# Tuning a minibinder against a citrate lyase holo-ACP synthase

An arginine projects from a helix of the target, citrate lyase holo-[acyl-carrier protein] synthase from Seleniivibrio, and hydrogen-bonds to the backbone of a 66-residue minibinder. Around it lie hydrophobic side chains and many more charges. Every structure and outcome here is predicted, and none comes from measurement.

Target sequence: MQYAELRNSILKARQQRWDTLLNMADNLEKGCIVTIAGNCAGAVKDSPVLRELITHAEKHMAQDANALTIGSYGDAAGYIVFMRSSLKTAQAKEKAVAIESSFEWNRLLDIDIYGKKGSPADRSAMGLAPRRCLLCGEPAADCIRTQRHDYCDIIAETERLLKGFQRACTGAH

Starting binder: MTKEEAIEEAEKLIDELNDIIEESNGDRSGSIPEFLQILRRLFYLFDNDDFDDKDEKYVRRILYYY

Structure prediction before any mutation:
Amino acid sequence: MQYAELRNSILKARQQRWDTLLNMADNLEKGCIVTIAGNCAGAVKDSPVLRELITHAEKHMAQDANALTIGSYGDAAGYIVFMRSSLKTAQAKEKAVAIESSFEWNRLLDIDIYGKKGSPADRSAMGLAPRRCLLCGEPAADCIRTQRHDYCDIIAETERLLKGFQRACTGAH
Amino acid sequence: MTKEEAIEEAEKLIDELNDIIEESNGDRSGSIPEFLQILRRLFYLFDNDDFDDKDEKYVRRILYYY
């Protein structure tokens, strides 16, 4: 069944991403690992526009978090970039949240920070506001749990945000 | 495993999934091994027993979103 095959390939990809993260975090004494990926609804997880958006975030993290790219690839879950930052996890997480909040279309980004043994830097542990729903501005987790929005509306908003990014790139060069 | 046991386990796993998501405040903590194992077990249960479509639809959204 096509759904089950897609589901299983995404699960495998996420496990492989975790294994990759752990290898990079192995023997990490200072700093942290950064992951940059898309947060896009739908079966299409990878596109040239989305890769361009992720690449822009990569440049901002390189500059703002003193980070260096150590790997990138595409899989069934989309495109992902791995970086190493010299900042402490809390400082890197603050930069990541700031970038995610800086432009409307950056809400399509997931910039995550991991320390030793892949320990994640959570917004809740740092007292930061939760990630917001694309459509209504309520906490994203609440909207997903209650299935508040039609999935096709979430996909349409994702497409609108990507088009906004494309327009900004052609006008802001 | 009986259908009743599968339903009870799935409900418990969904509660654990919800707890992890809520504690993370929307971060990608959902890629950690415990979260992934919960998803794998839930899909195994869904594949082997008749469950409400709403439960599988919810967990599918979690897989795609997180």
């Amino acid at each position: 069944m096509q759904y089950a095959e897609l589901r299983n390939s995404i699960l495998k990809a996420r496990q492989q991403r975790w294994d990759t993260l752990l290898n990079m975090a192995d023997n990490l004494e200072k700093g942290c690992i950064v992951t940059i990926a898309g947060n896009c609804a739908g079966a299409v997880k990878d596109s040239p526009v989305l890769r361009e958006l992720i690449t822009h975030a990569e440049k901002h993290m390189a500059q703002d978090a003193n980070a260096l790219t150590i790997g990138s690839y595409g899989d069934a879950a989309g495109y992902i970039v791995f970086m190493r930052s010299s900042l402490k996890t809390a400082q890197a997480k603050e930069k990541a949240v700031a970038i995610e909040s800086s432009f409307e279309w950056n809400r399509l980004l997931d910039i995550d920070i991991y320390g030793k043994k892949g320990s994640p830097a959570d917004r809740s542990a740092m007292g930061l506001a939760p990630r917001r729903c694309l459509l209504c501005g309520e906490p994203a987790a609440d909207c997903i749990r209650t299935q508040r929005h039609d999935y096709c509306d979430i996909i349409a908003e994702t497409e609108r945000l990507l088009k906004g990014f494309q327009r900004a790139c052609t006008g802001a060069h | 495993m009986t259908k009743e046991e599968a339903i009870e386990e799935a409900e418990k796993l969904i509660d654990e999934l919800n707890d992890i998501i809520e504690e993370s405040n929307g971060d990608r903590s959902g890629s950690i091994p415990e979260f992934l194992q919960i998803l794998r077990r839930l899909f195994y249960l869904f594949d082997n027993d008749d469950f409400d479509d709403k439960d599988e639809k919810y967990v599918r959204r979690i897989l795609y979103y997180y």

That arginine is target R14. The binder meets the site with three helices and the loop between the first two. Each trial modifies the current lead, initially the starting binder, and is judged against it.

## Trial 1: N25L

Honestly, the N25L mutant looks like a wash in the prediction. Binder loop residue N25 rests against target S124 and P130 and hydrogen-bonds to the L128 backbone. Leucine loses that bond but extends the packing to target R123, perhaps an even trade. The lead is unchanged.

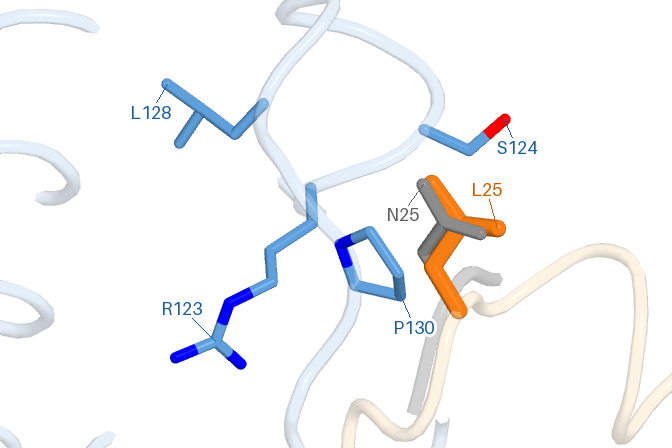
N25L, with the old side chain gray, the new one orange, and target R123, S124, L128 and P130 blue. In every panel, a dashed line is a polar contact in that particular model; the text follows the consensus of the predictions, so the two can differ.

## Trial 2: S31E and R61Y

Predicted binding under S31E and R61Y is impaired, so both are dropped. In the binder's loop, E31 gains salt bridges to target R14 and R17. On helix 3, Y61 lies against target I144, Y151 and I154 but loses arginine's Q147 contact and hydrogen bond to the H149 backbone. Those losses may outweigh the gains, though either substitution could be responsible.

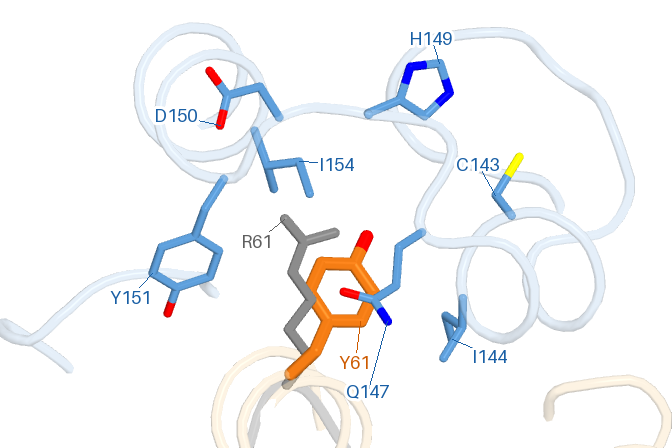
R61Y among target I144, Q147, H149, Y151 and I154.

## Trial 3: N25Q and L63F

N25Q with L63F is expected to leave affinity intact. Binder Q25 keeps the packing against target S124 and P130 but loses asparagine's hydrogen bonds. On helix 3, F63 covers target R7, I10 and L11 as leucine does, suggesting that either hydrophobic side chain fits. Neither substitution is kept.

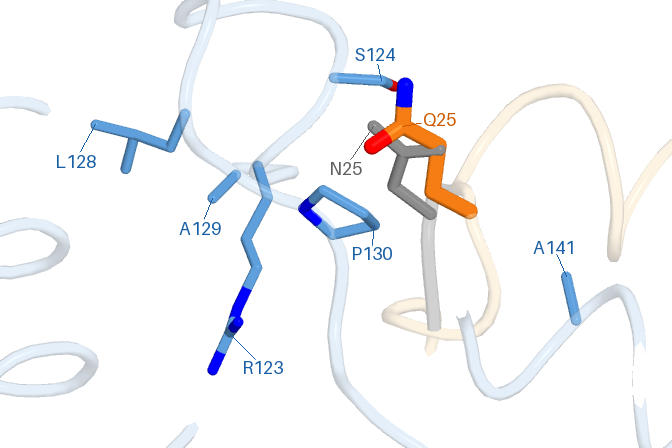
N25Q beside target S124, L128 and P130.

## Trial 4: R60Y

R60Y likely leaves modelled complex formation unaffected. This helix 3 position exchanges contact with target Y3 for packing and a hydrogen bond with target R7, apparently of similar worth. The current lead stands.

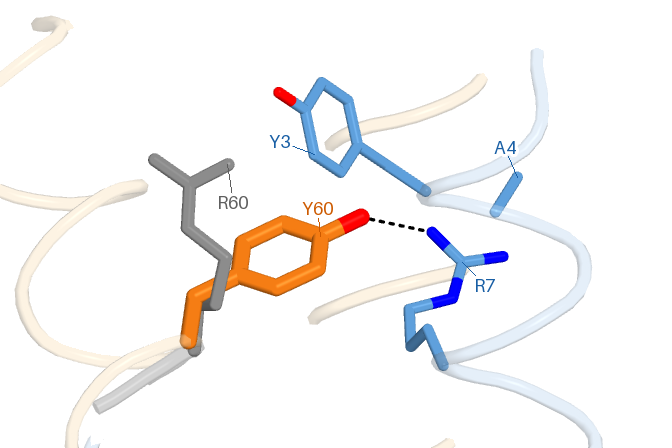
R60Y near target Y3, A4 and R7.

## Trial 5: R28L and L36K

The R28L and L36K mutant looks like a large step backward in the prediction and is discarded. Binder loop residue R28 normally forms a salt bridge with target D110, while L36 on helix 2 leans on target R14 and Q15. The mutant cannot be placed reliably, so its contacts are unknown. Removing a charge pair and putting lysine beside an arginine are both plausible costs.

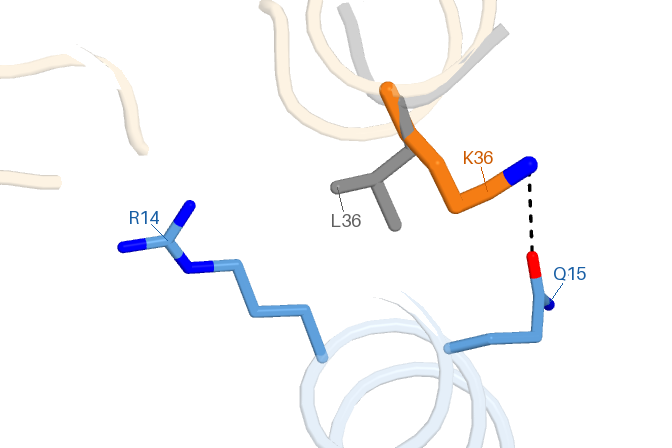
L36K with target R14 and Q15.

## Trial 6: R28I and D47N

Computed binding under R28I and D47N is severely impaired, and the lead holds. Each removes a salt bridge: binder R28 with target D110, and binder D47, on helix 2, with target R7. The binder's loop also loses its bonds to target R131. Two large setbacks involving R28 suggest that it anchors the loop, although neither isolates it.

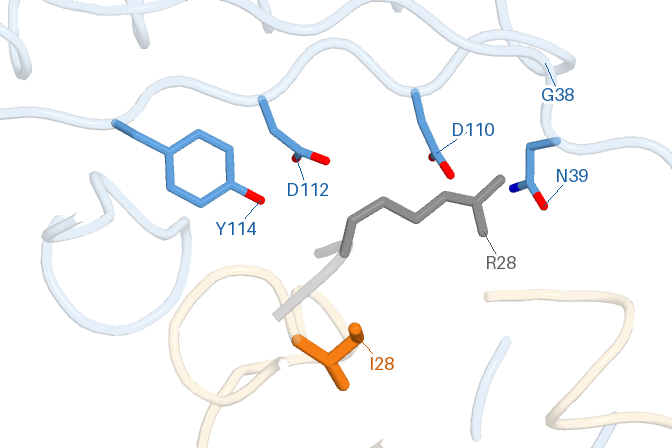
R28I near target G38, D110 and D112.

## Trial 7: E56L

E56L in the binder is expected to leave affinity about the same and is not adopted. On helix 3, E56 only grazes target Y3 and R7, and leucine finds no lasting partner, so little seems to be at stake.

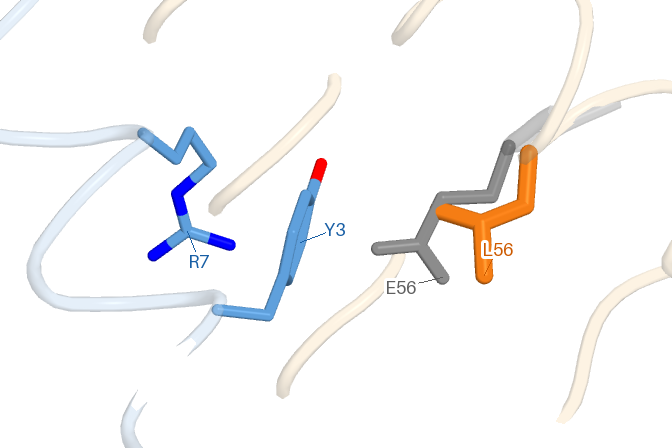
E56L with target Y3 and R7.

## Trial 8: S31N

S31N likely makes no difference to predicted complex formation. The loop serine hardly reaches target W18. Asparagine gains a hydrogen bond to target R14, but binder N25 loses its backbone bond to target R131, possibly cancelling the benefit. Serine stays.

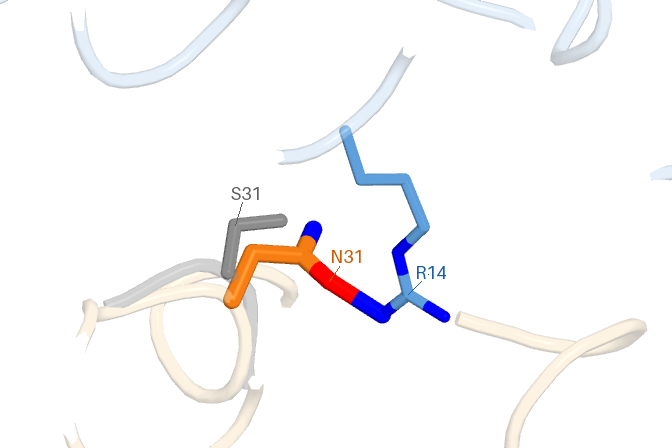
S31N beside target R14.

## Trial 9: I32E

Honestly, the I32E mutant looks like an improvement in the prediction. Binder I32, at the start of helix 2, sits against target W18. Glutamate preserves that contact and adds a salt bridge to target R14. It probably suits this spot because its methylene groups can pack while its carboxylate pairs with arginine. Other contacts adjust too, with binder F35 settling against target R14. I32E joins the current lead.

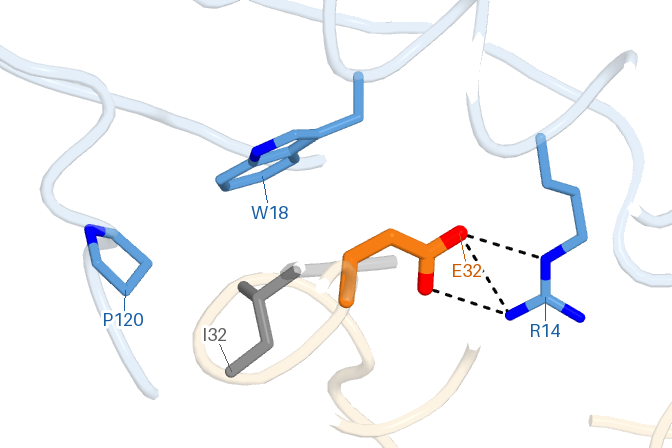
I32E with target R14, W18 and P120.

## Trial 10: R60D

Predicted binding under R60D is preserved. Aspartate trades packing against target Y3 for a salt bridge with R7, while binder R40 loses a hydrogen bond to target Q15. Arginine, tyrosine and aspartate all fare alike here, suggesting a permissive position. The lead keeps R60.

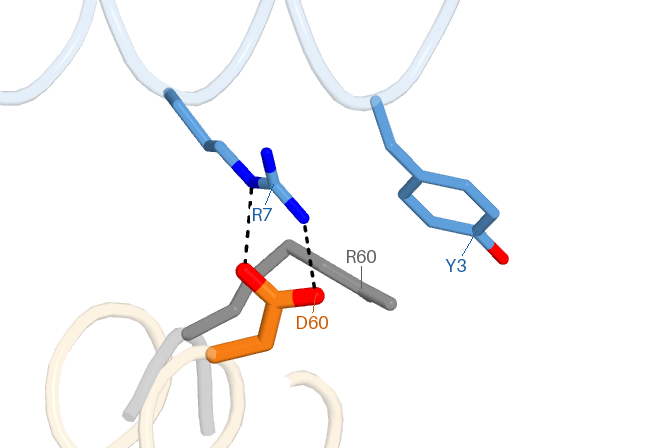
R60D near target Y3 and R7.

## Trial 11: D27E and E56D

D27E with E56D is expected to lower affinity, and the pair is set aside. Binder loop residue D27 forms salt bridges with target K93, R123 and R131, of which the longer glutamate keeps only the first. Binder E56 pairs with target R7 in the current lead, but the shorter aspartate does not. Both substitutions conserve charge, so reach probably matters at one or both positions.

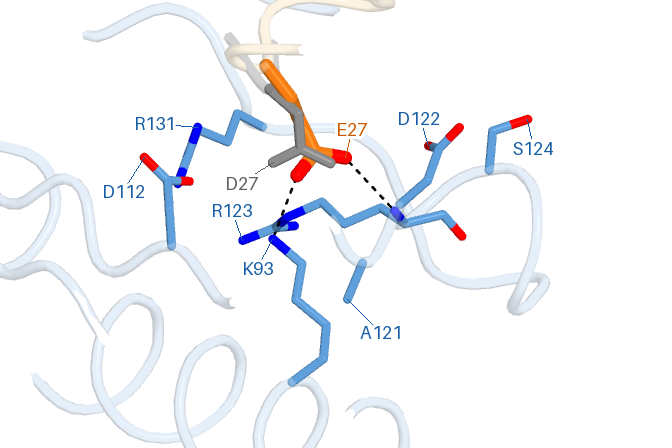
D27E among target K93, D112, D122, R123 and R131.

## Trial 12: Y64F and Y66R

Y64F with Y66R likely leaves computed complex formation unaffected. On helix 3, F64 retains target L6 and I10 and spreads onto Y3, R7 and A43. At the binder's end, R66 gains a backbone hydrogen bond to target R14, but gives up I144 and approaches the like-charged R131. These effects may offset each other, and neither substitution is kept.

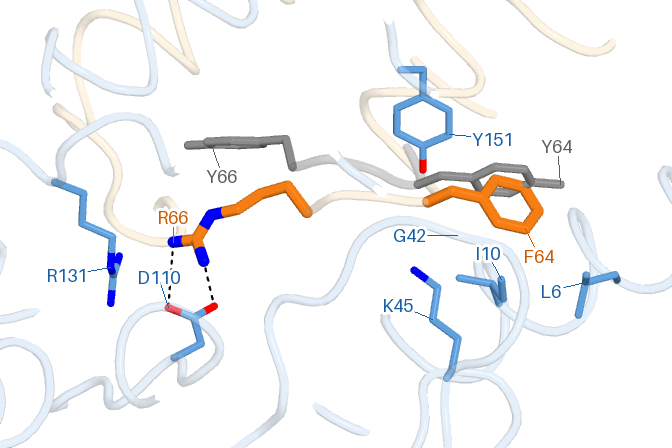
Y64F and Y66R with target L6, I10, K45 and R131.

## Trial 13: F35Y

The F35Y mutant looks like a wash when modelled. Binder F35 on helix 2 lies against target R14, whereas tyrosine merely brushes it. A new backbone hydrogen bond from binder I62 to that arginine may compensate. F35 stays.

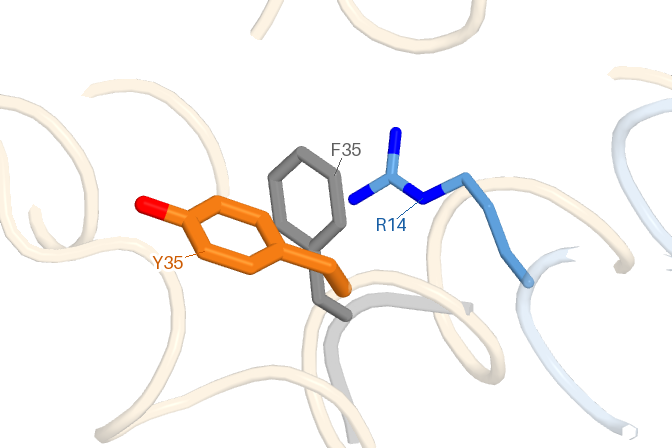
F35Y beside target R14.

## Trial 14: L39W and L63F

Predicted binding under L39W and L63F is greatly impaired, so both are rejected. Binder W39 on helix 2 still meets target L11, and binder F63 still covers R7, I10 and L11 but loses the backbone bond to target R14. Since L63F is tolerated in trial 3, suspicion falls on tryptophan, or on two enlarged side chains crowding the same patch.

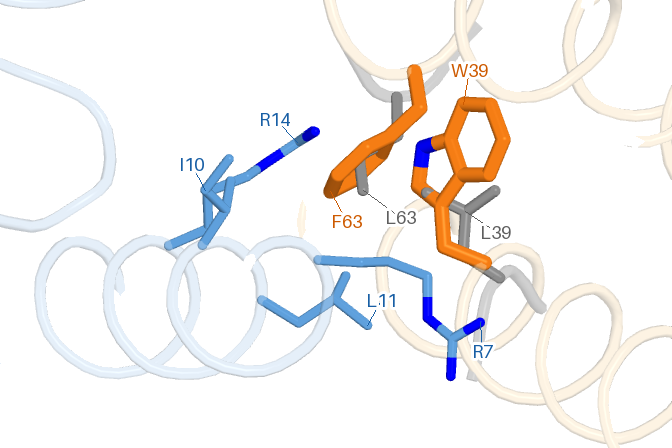
L39W and L63F against target R7, I10, L11 and R14.

## Trial 15: E23I

E23I is expected to leave affinity intact and is not carried forward. Both side chains at this helix 1 position only skim target S124, which probably explains the indifference.

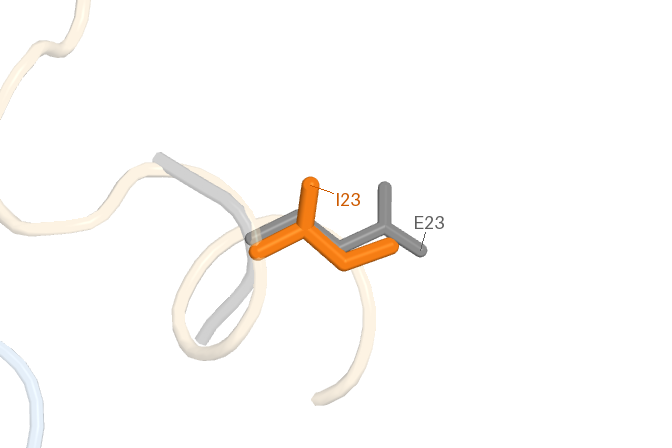
E23I, with no target residue close enough to draw.

## Trial 16: D27S and L63K

D27S with L63K likely disfavors complex formation in the model. Binder S27 replaces aspartate's salt bridges with a hydrogen bond to target D112. Binder K63 leaves the target's R7, I10 and L11 for G42 and Y151, and the whole binder shifts. Lost charge pairing, lost hydrophobic packing or both could explain the result. The current lead remains.

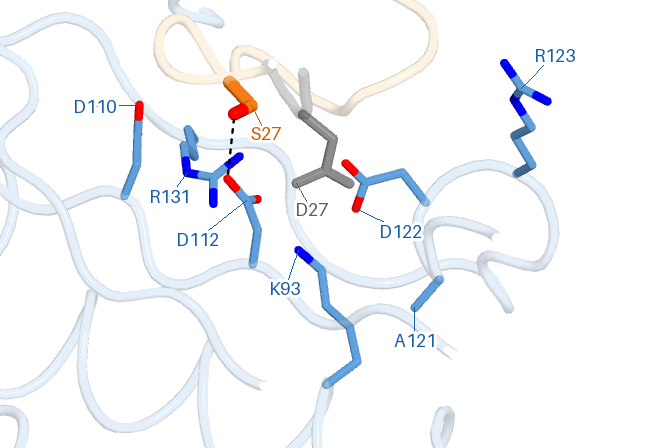
D27S near target K93, D112, R123 and R131.

## Trial 17: P33E and Y64D

The P33E and Y64D mutant looks like an improvement in predicted binding. On helix 2, E33 gives up proline's contact with target W18 and hydrogen-bonds to Q15, despite the nearby negative charge of target D19. Binder D64 abandons target L6 and I10, forming a salt bridge with K45 and hydrogen bonds to Y151 and the G42 backbone. This polar network is a plausible explanation, but the substitutions cannot be credited separately. Both are kept.

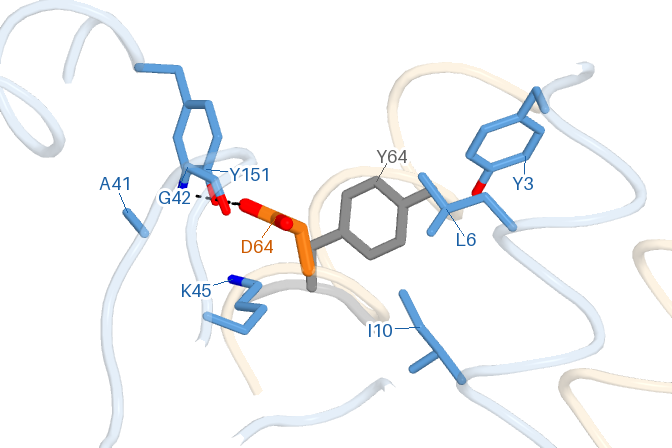
Y64D among target L6, I10, G42, K45 and Y151.

## The resulting design

The best design carries I32E, P33E and Y64D. It is predicted to be far better than the start, with a confidently modelled interface.

Final binder: MTKEEAIEEAEKLIDELNDIIEESNGDRSGSEEEFLQILRRLFYLFDNDDFDDKDEKYVRRILDYY

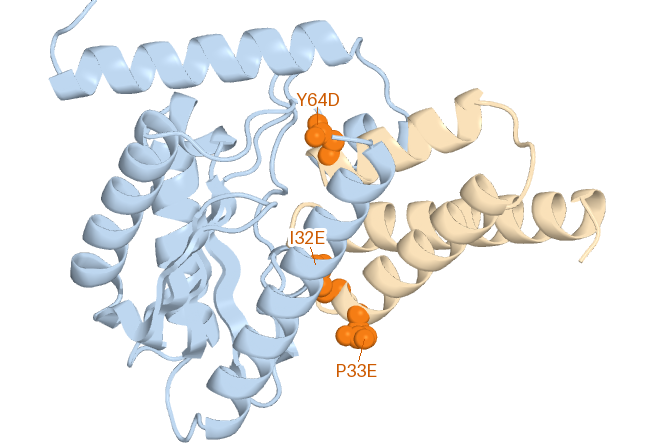
The final complex, with the target pale blue, the binder pale orange, and side chains that differ from the start as orange spheres.

## What this target wants

The predictions favor acidic binder side chains placed precisely against the target's basic ones: D27 at K93 and R123, E32 at R14, D47 at R7, and D64 at K45. Binder R28 supplies the reverse pairing with target D110. Binder E33, favored together with D64, hydrogen-bonds to target Q15, and binder R61 to the target's H149 backbone. Around target I10 and L11, the predictions favor moderately sized hydrophobic side chains, such as binder L39 and L63.

The changes to avoid come from paired substitutions, so individual blame is uncertain. They include making binder R28 hydrophobic, lengthening or neutralizing D27, replacing R61 with tyrosine, putting lysine at 36 or 63, and enlarging 39 and 63 together. Binder positions 23, 25, 35 and 60 tolerate the substitutions tried without gain. A new salt bridge alone is not enough, as R60D shows. The clearest predicted benefit, I32E, adds one while keeping that position's existing packing.